Interviewer: The site here is awkward: oily side chains sit right beside positively and negatively charged ones, so a binder must bury grease without stranding charge. The target is a phosphatase, or perhaps one domain of one, and the binder is a 74-residue minibinder. Structures and effects alike are computed, not measured: each effect reported rests on how a structure prediction model scores the interface.
Target sequence: MIIFLDIDGPMIPTREYLFNRHASIDQNLNVECLRVLRHVLDKTGARIVFNTTHNRNGERLVYRFKEAGFTQPADIHEDCHTLYPDIDRLTAIREWLGRHPEVEKWVAFDDCPIKDEWAYLTDADHGIGWNEYQHAAQHLLGQKPGIVLL
Starting binder sequence: MTRLERLVARLVRIVDEDFPGDPYARRDLAKFQFWVGVVEQGDDEDAPEFLEMLIEVKIETLEERVRERRRRRQ

The predicted pose of the binder on its target:
Amino acid sequence: MIIFLDIDGPMIPTREYLFNRHASIDQNLNVECLRVLRHVLDKTGARIVFNTTHNRNGERLVYRFKEAGFTQPADIHEDCHTLYPDIDRLTAIREWLGRHPEVEKWVAFDDCPIKDEWAYLTDADHGIGWNEYQHAAQHLLGQKPGIVLL
Amino acid sequence: MTRLERLVARLVRIVDEDFPGDPYARRDLAKFQFWVGVVEQGDDEDAPEFLEMLIEVKIETLEERVRERRRRRQ
């Protein structure tokens, strides 16, 4: 099971960029979003694959996530990022999945629209939260929809 | 009192006493108060635990800011 994860928006809400003078992609992953992501991984057993315009810095992203407590081999996939997601986010996901035919289930969290039912459009102002957890639980585990918390 | 209600009460004290003029802390508190009401009227199995986690993270974040504020004054 895979979570294709964008960084700008889902893990660094735009609210943080506007109001936190120390916010950067490399240093200020949002603590609440990190805790949500930890919860999603623990509940689903999914592994992260980065689907972000920062994939050129993939090893730096892995390092930052390990500093944030994502240290288990099951947290981040060995093939840790898609190729060329800035061209087309869904095409990059499909190319990655084509290289890993053993992956039967996946979701994506992105503030850029992806036209696929397995992708969830994250509100960039708030980052990942309850709705992203519900989407992952529904699509990865077959859970029935929970309550809506906006 | 439920655990959610205890956590919200703790968050109310922190925001009122240590962040009285902070509109972001106030907005976050109002959201959590609203969510606790929704969750407690429902029977969702996951939502209470998830919301406890989020409120706990917010409390930890604000308490660390208070400690940093006190360290700078020393």
How does the starting binder meet that surface?

Designer: With two helices and the loop between them. On the target, Phe19, Val36, Trp130, Ile147 and Leu149 offer oily surface, while Arg15, Glu32, Arg35 and Lys43 bring charge. In the starting model, binder helix 2 reaches Arg15, Phe19 and the Leu149 end. Binder helix 3 runs past Trp130, Tyr133, His39 and Arg35. Binder Asp28, Lys58 and Glu60 form salt bridges with target Arg15, Glu32 and Arg35. This starting design is the first parent.

Interviewer: Take the first mutation, tryptophan 35 to phenylalanine. What does the old residue do?

Designer: Trp35, on binder helix 2, lies against target Leu149 and Leu150. With phenylalanine there, predicted affinity falls, so the parent stays. Phe35 touches target Trp130 and Leu149 instead. It is still aromatic and oily, but smaller, and the lost bulk may be part of the cost.

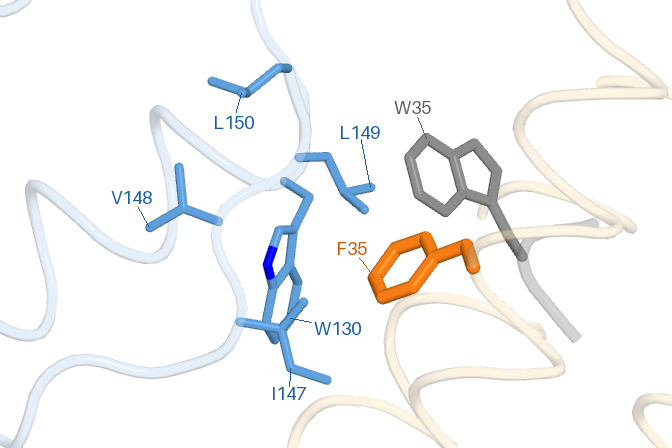
Tryptophan 35 to phenylalanine, with the old side chain gray, the new one orange, and target Trp130, Ile147, Val148, Leu149 and Leu150 in blue. Throughout, dashed lines are the polar contacts of just the one model drawn; some don't hold up in repeat predictions, and the text doesn't count them.

Interviewer: Next, tyrosine 24 to phenylalanine, which removes only a hydroxyl. What is Tyr24 touching?

Designer: Target Arg15 and Phe19, from binder helix 2. The predicted effect is neutral, and the mutation is not carried forward. Phe24 keeps both neighbors and adds target Leu18. The hydroxyl makes no listed hydrogen bond in the parent, so its loss plausibly matters little.

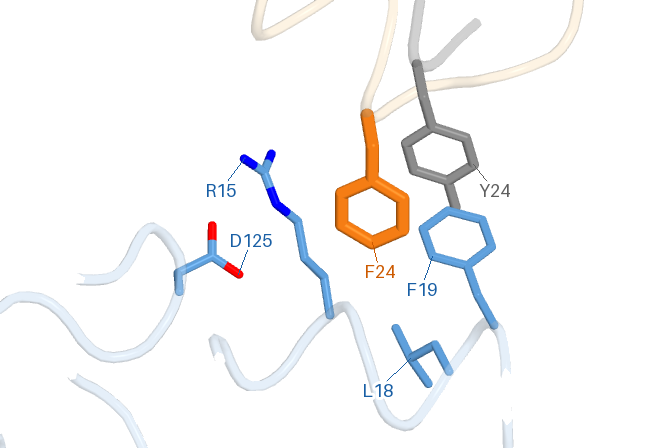
Tyrosine 24 to phenylalanine, shown with target Arg15, Leu18, Phe19 and Asp125.

Interviewer: Now aspartate 46 to proline, on binder helix 3. What is at stake?

Designer: Asp46 sits against target Trp130 and Tyr133, and hydrogen-bonds to Tyr133. The proline variant is expected to be a much weaker binder, and the parent is kept. Pro46 still meets Trp130 but loses Tyr133, while binder Ala47 also loses its contact with Trp130. A likely reason is that proline has no polar side chain to replace the carboxylate.

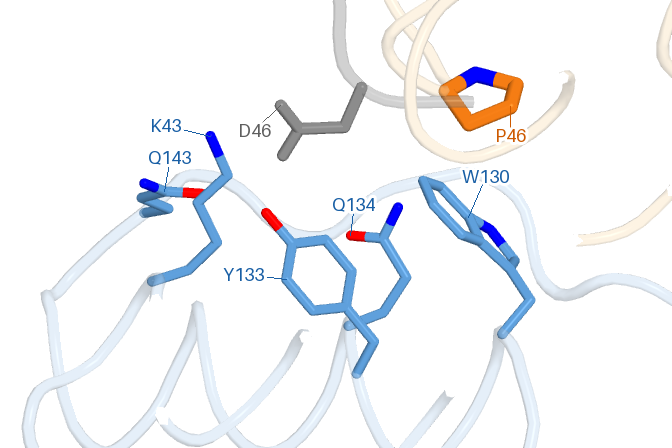
Aspartate 46 to proline, shown with target Lys43, Trp130, Tyr133, Gln134 and Gln143.

Interviewer: Two positions earlier, in the loop, there is aspartate 44 to threonine. Threonine is polar too. What does the aspartate hold?

Designer: It touches target Trp130 and Ile147, and its side chain hydrogen-bonds to the backbone of Ile147. Predicted affinity falls steeply with threonine, so the parent is unchanged. Thr44 keeps only the Trp130 contact. Polarity alone seems not to be enough here; the negative charge, or the reach of the acid, may matter.

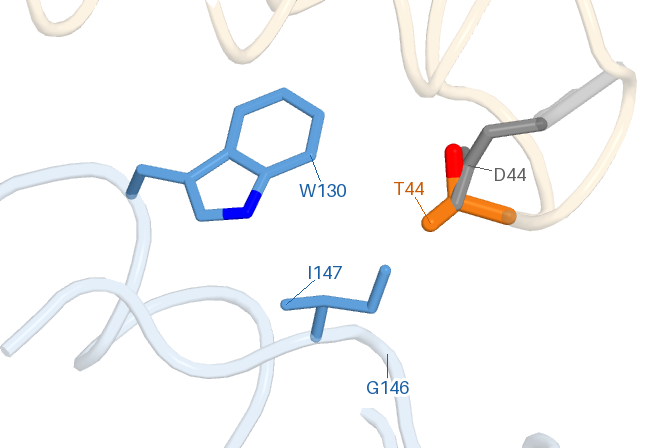
Aspartate 44 to threonine, shown with target Trp130, Gly146 and Ile147.

Interviewer: Methionine 53 to leucine swaps one oily side chain for another. Where does Met53 sit?

Designer: Midway along binder helix 3, against target Arg35, Val36 and His39. For the leucine variant the predicted effect is strongly negative, and the parent stays. Leu53 only grazes Arg35 and His39, and Val36 drops off its list. Leucine is oily but shorter than methionine, which may explain the thinner contact.

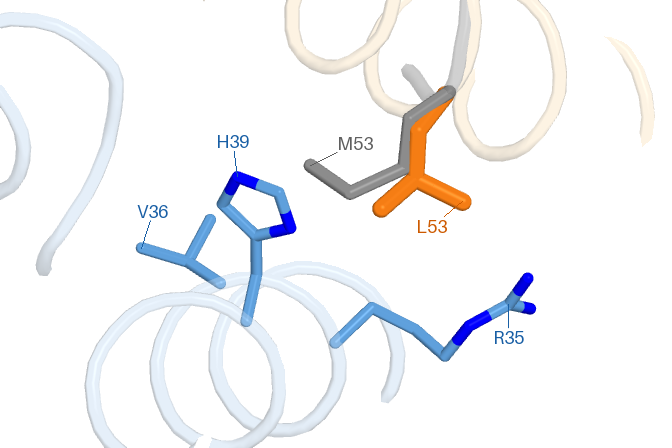
Methionine 53 to leucine, shown with target Arg35, Val36 and His39.

Interviewer: Phenylalanine 50 to leucine also keeps the position oily. What surrounds the ring?

Designer: Five target residues: Val36, His39, Gly129, Trp130 and Tyr133. The leucine variant is expected to be a far weaker binder, so Phe50 remains in the parent. Leu50 holds on to His39, Trp130 and Tyr133 but loses Val36 and Gly129. The smaller, non-aromatic side chain probably fills less of the space.

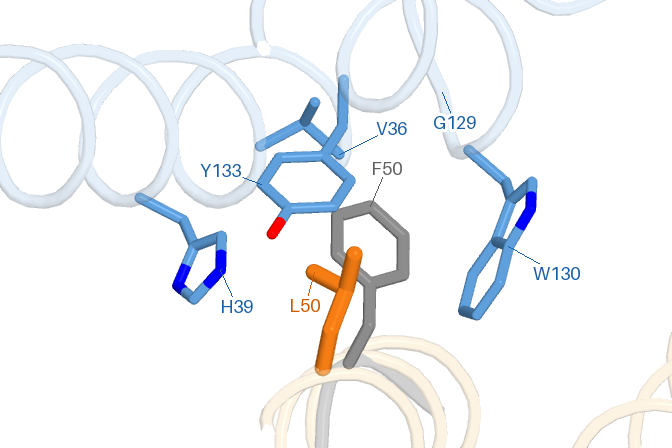
Phenylalanine 50 to leucine, shown with target Val36, His39, Gly129, Trp130 and Tyr133.

Interviewer: Leucine 54 to lysine puts a charge on the same helix. Is Leu54 buried against the target?

Designer: Hardly; it makes only glancing contact with target Glu32 and Val36. Predicted affinity stays about level, and the parent keeps its leucine. Lys54 makes the same light contacts. A position this lightly engaged can plausibly accept a change of polarity.

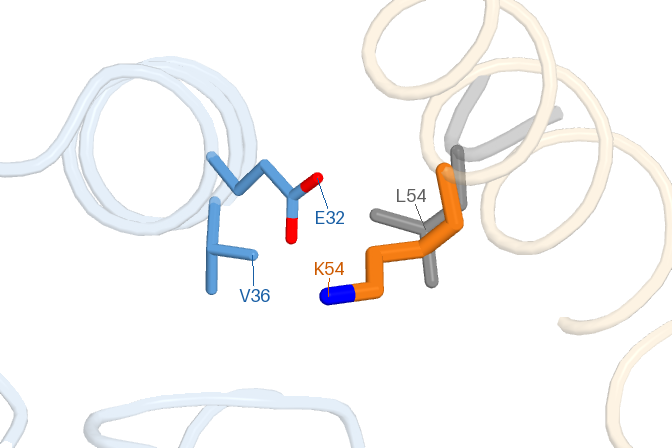
Leucine 54 to lysine, shown with target Glu32 and Val36.

Interviewer: Back to position 50, with phenylalanine 50 to valine. The parent's ring still has its five neighbors?

Designer: Yes, the same Val36, His39, Gly129, Trp130 and Tyr133 on the target. Predicted affinity drops heavily, and the parent stands. Val50 retains His39, Trp130 and Tyr133, the same three that leucine keeps. Valine is smaller still, so lost bulk and lost aromaticity again offer a reasonable explanation.

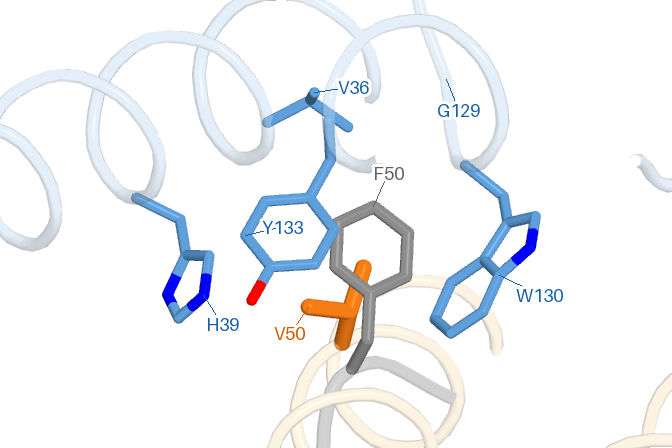
Phenylalanine 50 to valine, shown with target Val36, His39, Gly129, Trp130 and Tyr133.

Interviewer: Tyrosine 24 to isoleucine removes the ring altogether. What happens next to target Arg15 and Phe19, which Tyr24 touches in the parent?

Designer: This variant is expected to be a weaker binder, so Tyr24 stays. Yet Ile24 still rests against both Arg15 and Phe19, so the contact list does not account for the fall. Since phenylalanine is tolerated here, the missing aromatic ring is the likelier reason.

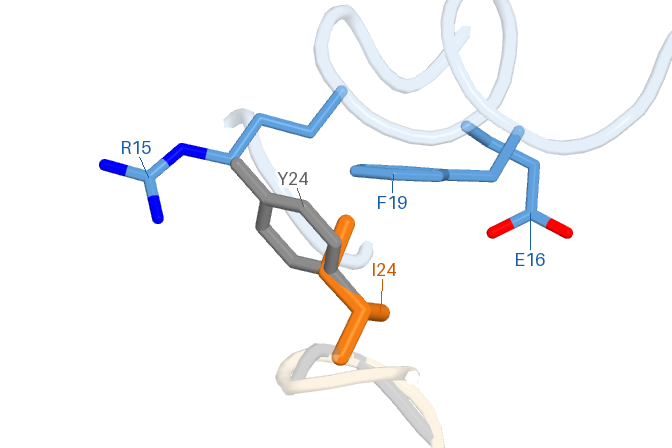
Tyrosine 24 to isoleucine, with the old binder laid onto the new pose and target Arg15, Glu16 and Phe19 shown.

Interviewer: Valine 38 to threonine trades a methyl group for a hydroxyl. What is Val38's role?

Designer: It lies against target Leu149, near the end of binder helix 2. The predicted effect is close to nil, and the mutation is not adopted. Thr38 touches target Ile147 instead. The two side chains are similar in size, so one oily neighbor may simply stand in for the other.

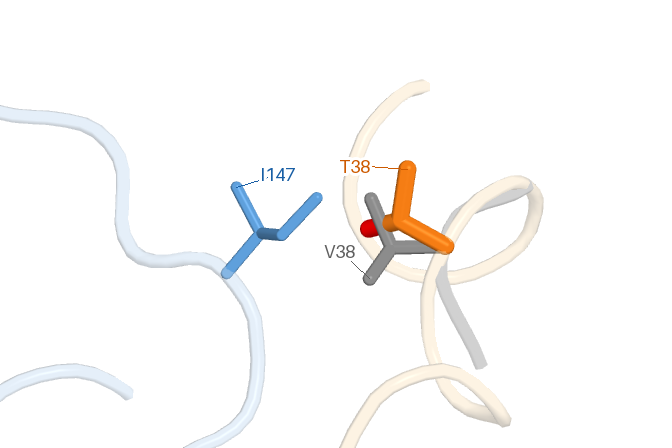
Valine 38 to threonine, with the old binder laid onto the new pose and target Ile147 shown.

Interviewer: Phenylalanine 50 to isoleucine is another branched side chain in the place of that ring, among the same five target residues. How does it fare?

Designer: The predicted effect is strongly negative, and the parent remains. The model does not place this variant with confidence, so its new contacts cannot be read. What isoleucine shares with leucine and valine is the absence of an aromatic ring, which fits all three results.

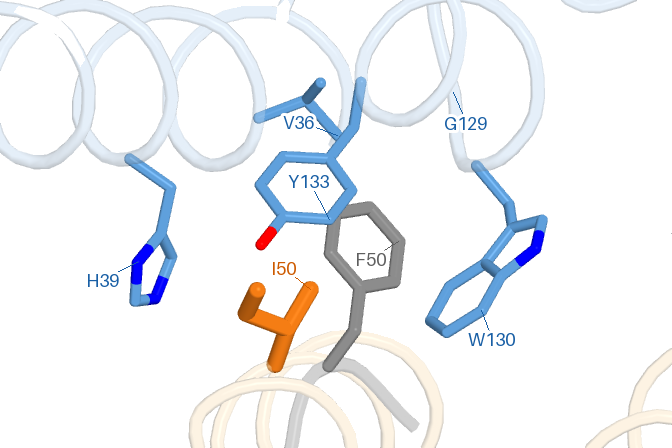
Phenylalanine 50 to isoleucine, shown with target Val36, His39, Gly129, Trp130 and Tyr133.

Interviewer: Methionine 53 to aspartate places an acid beside a target arginine. Met53 touches Arg35, Val36 and His39; can the charge make up for losing the oil?

Designer: Not by this prediction: affinity falls, though less severely than with leucine, and the parent is kept. Asp53 does form a salt bridge with target Arg35 and a hydrogen bond to His39. Binder Arg27 also gains a hydrogen bond to target His126. The added polar contacts do not explain the fall; losing methionine's oily surface may outweigh them.

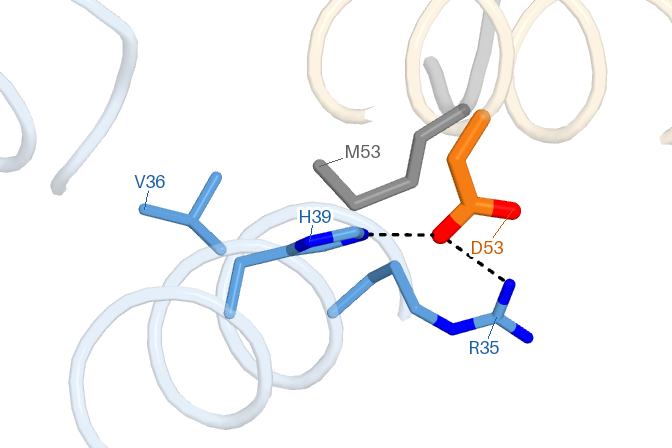
Methionine 53 to aspartate, shown with target Arg35, Val36 and His39.

Interviewer: Position 35 returns with tryptophan 35 to tyrosine. The parent's tryptophan lies against target Leu149 and Leu150. What does tyrosine do?

Designer: Predicted affinity rises, and this variant becomes the new parent. Tyr35 meets target Trp130 and Leu149, as phenylalanine does, but also hydrogen-bonds to target Asn131. Binder Lys31 gains contact with Leu149 as well. The hydroxyl is the obvious difference from phenylalanine, so that polar contact is a plausible source of the gain.

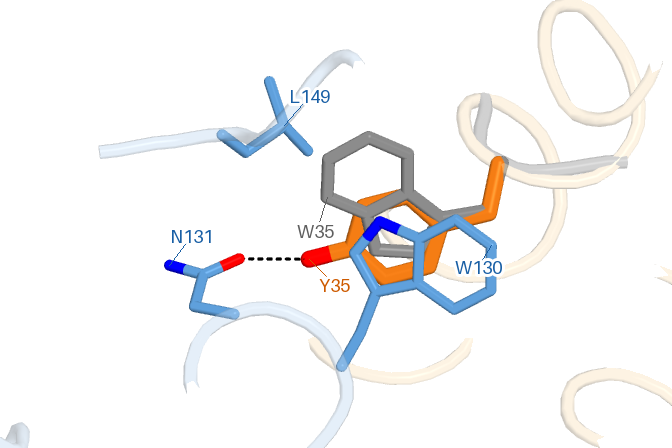
Tryptophan 35 to tyrosine, with the old binder laid onto the new pose and target Trp130, Asn131 and Leu149 shown.

Interviewer: So everything now builds on Tyr35. In that parent, consider methionine 53 to phenylalanine. What does Met53 touch now?

Designer: Target Arg35 and His39. The phenylalanine variant is expected to be a much weaker binder, so the parent holds. Phe53 keeps both contacts, so nothing local explains the drop. Elsewhere, binder Lys31 and Phe34 lose Leu149, and Phe34 also loses Ile147. The bulkier ring may disturb the fit, but that is only a guess.

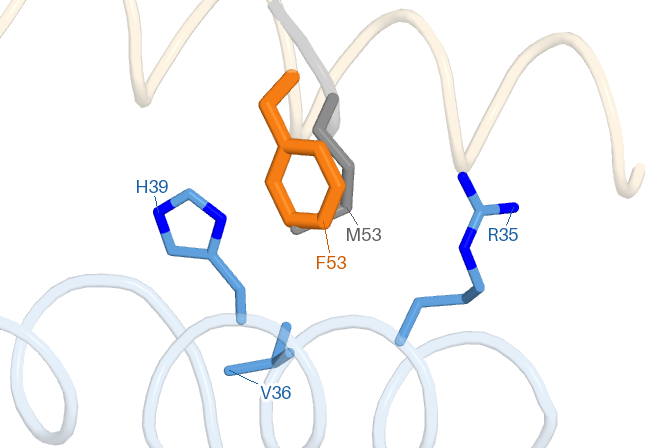
Methionine 53 to phenylalanine, shown with target Arg35, Val36 and His39.

Interviewer: Further along helix 3 comes threonine 61 to valine, nearly the same size. What does the threonine contribute?

Designer: A hydrogen bond to target Glu32. Predicted affinity falls sharply without it, and Thr61 stays. Val61 rests against target Val31 instead. Contacts also shift far away, with Tyr35 losing Trp130, so the cause is not purely local. Still, valine cannot offer a side-chain hydrogen bond to the charged glutamate, a likely part of the loss.

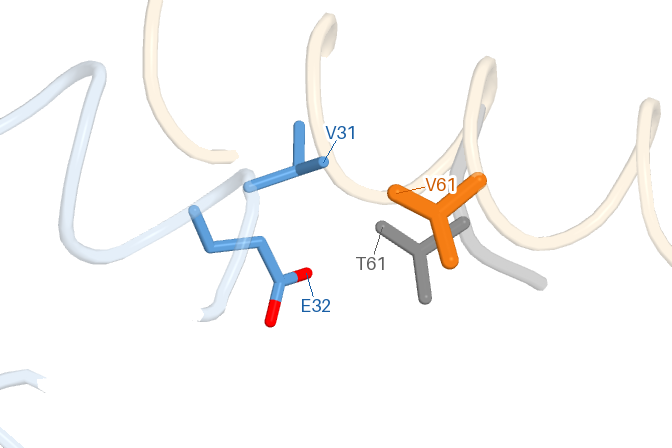
Threonine 61 to valine, shown with target Val31 and Glu32.

Interviewer: Tyrosine 24 to phenylalanine comes round again, this time in the Tyr35 parent. Are Tyr24's surroundings different?

Designer: Somewhat: it now touches target Arg15, Leu18 and Asp125. The predicted effect is again about neutral, and the parent keeps its tyrosine. Phe24 contacts Arg15, Leu18 and Phe19, giving up Asp125. In both backgrounds the ring appears to matter more than the hydroxyl.

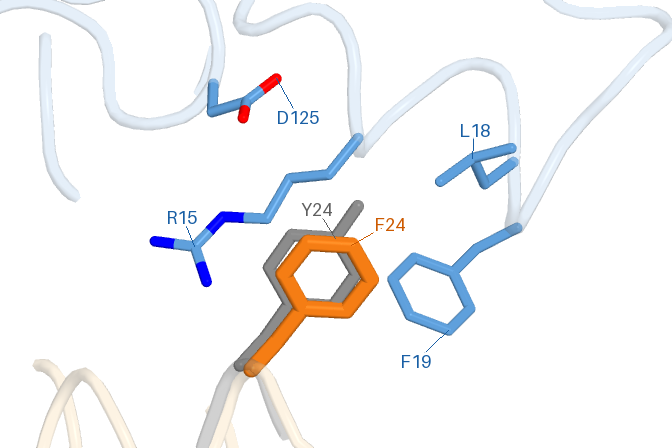
Tyrosine 24 to phenylalanine in the Tyr35 parent, shown with target Arg15, Leu18, Phe19 and Asp125.

Interviewer: And valine 57 to threonine, on helix 3? Val57 lies against target Glu32 and Arg35.

Designer: The predicted effect is positive, and the variant replaces the parent. Thr57 keeps both neighbors and adds a hydrogen bond to Arg35. A polar side chain of similar size probably suits this charged pair better than a purely oily one.

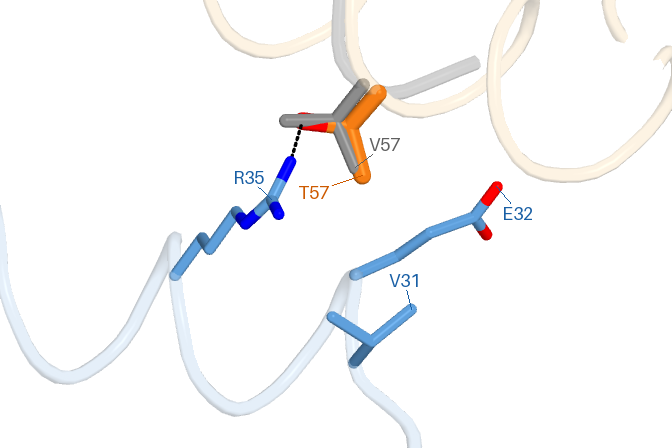
Valine 57 to threonine, shown with target Val31, Glu32 and Arg35.

Interviewer: Which design stands as the overall best?

Designer: The one carrying both tyrosine 35 and threonine 57, predicted to bind better than the start.
Final binder sequence: MTRLERLVARLVRIVDEDFPGDPYARRDLAKFQFYVGVVEQGDDEDAPEFLEMLIETKIETLEERVRERRRRRQ

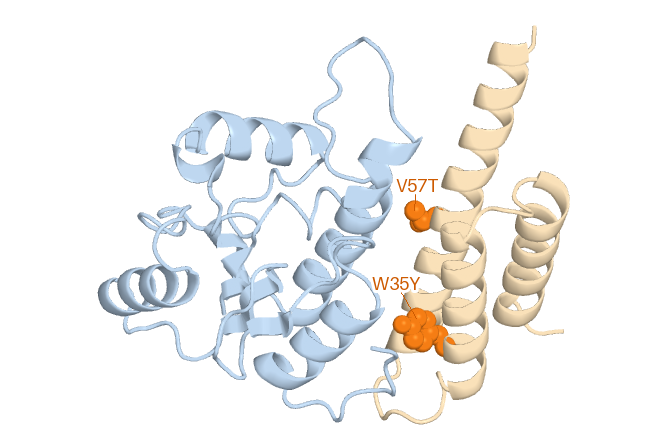
The whole final complex, with the target pale blue, the binder pale orange, and the side chains that differ from the start as orange spheres.

Interviewer: What, then, does this target want from a binder?

Designer: The predictions favor a large aromatic at position 50, set among target Val36, His39, Trp130 and Tyr133; leucine, valine and isoleucine all cost heavily. They favor methionine at 53, where shorter, charged and aromatic replacements all lose, though the contacts do not fully say why. At 24 they favor an aromatic ring, with or without the hydroxyl.

At 35, tyrosine does best near target Trp130 and Leu149. Its hydrogen bond to Asn131 is absent from the final model, so that explanation stays tentative.

Interviewer: And the charged parts?

Designer: Next to target Glu32 and Arg35, the predictions favor small hydroxyl side chains: threonine at 57 and 61. Aspartates at 44 and 46 look worth keeping. Their partners shift between models, but in the final one both pair with target Lys43. Only one replacement was examined at each, so those lessons are narrower. The salt bridges from Asp28, Lys58 and Glu60 persist from start to finish, though no mutation tests them.

Positions 38 and 54 look permissive to the single changes examined. What to avoid is shrinking the ring at 50, replacing Met53, putting proline at 46, or trading the hydroxyl at 61 for oil. A new salt bridge is no guarantee either, as aspartate 53 shows. All of this remains prediction; whether any of these designs binds is unknown.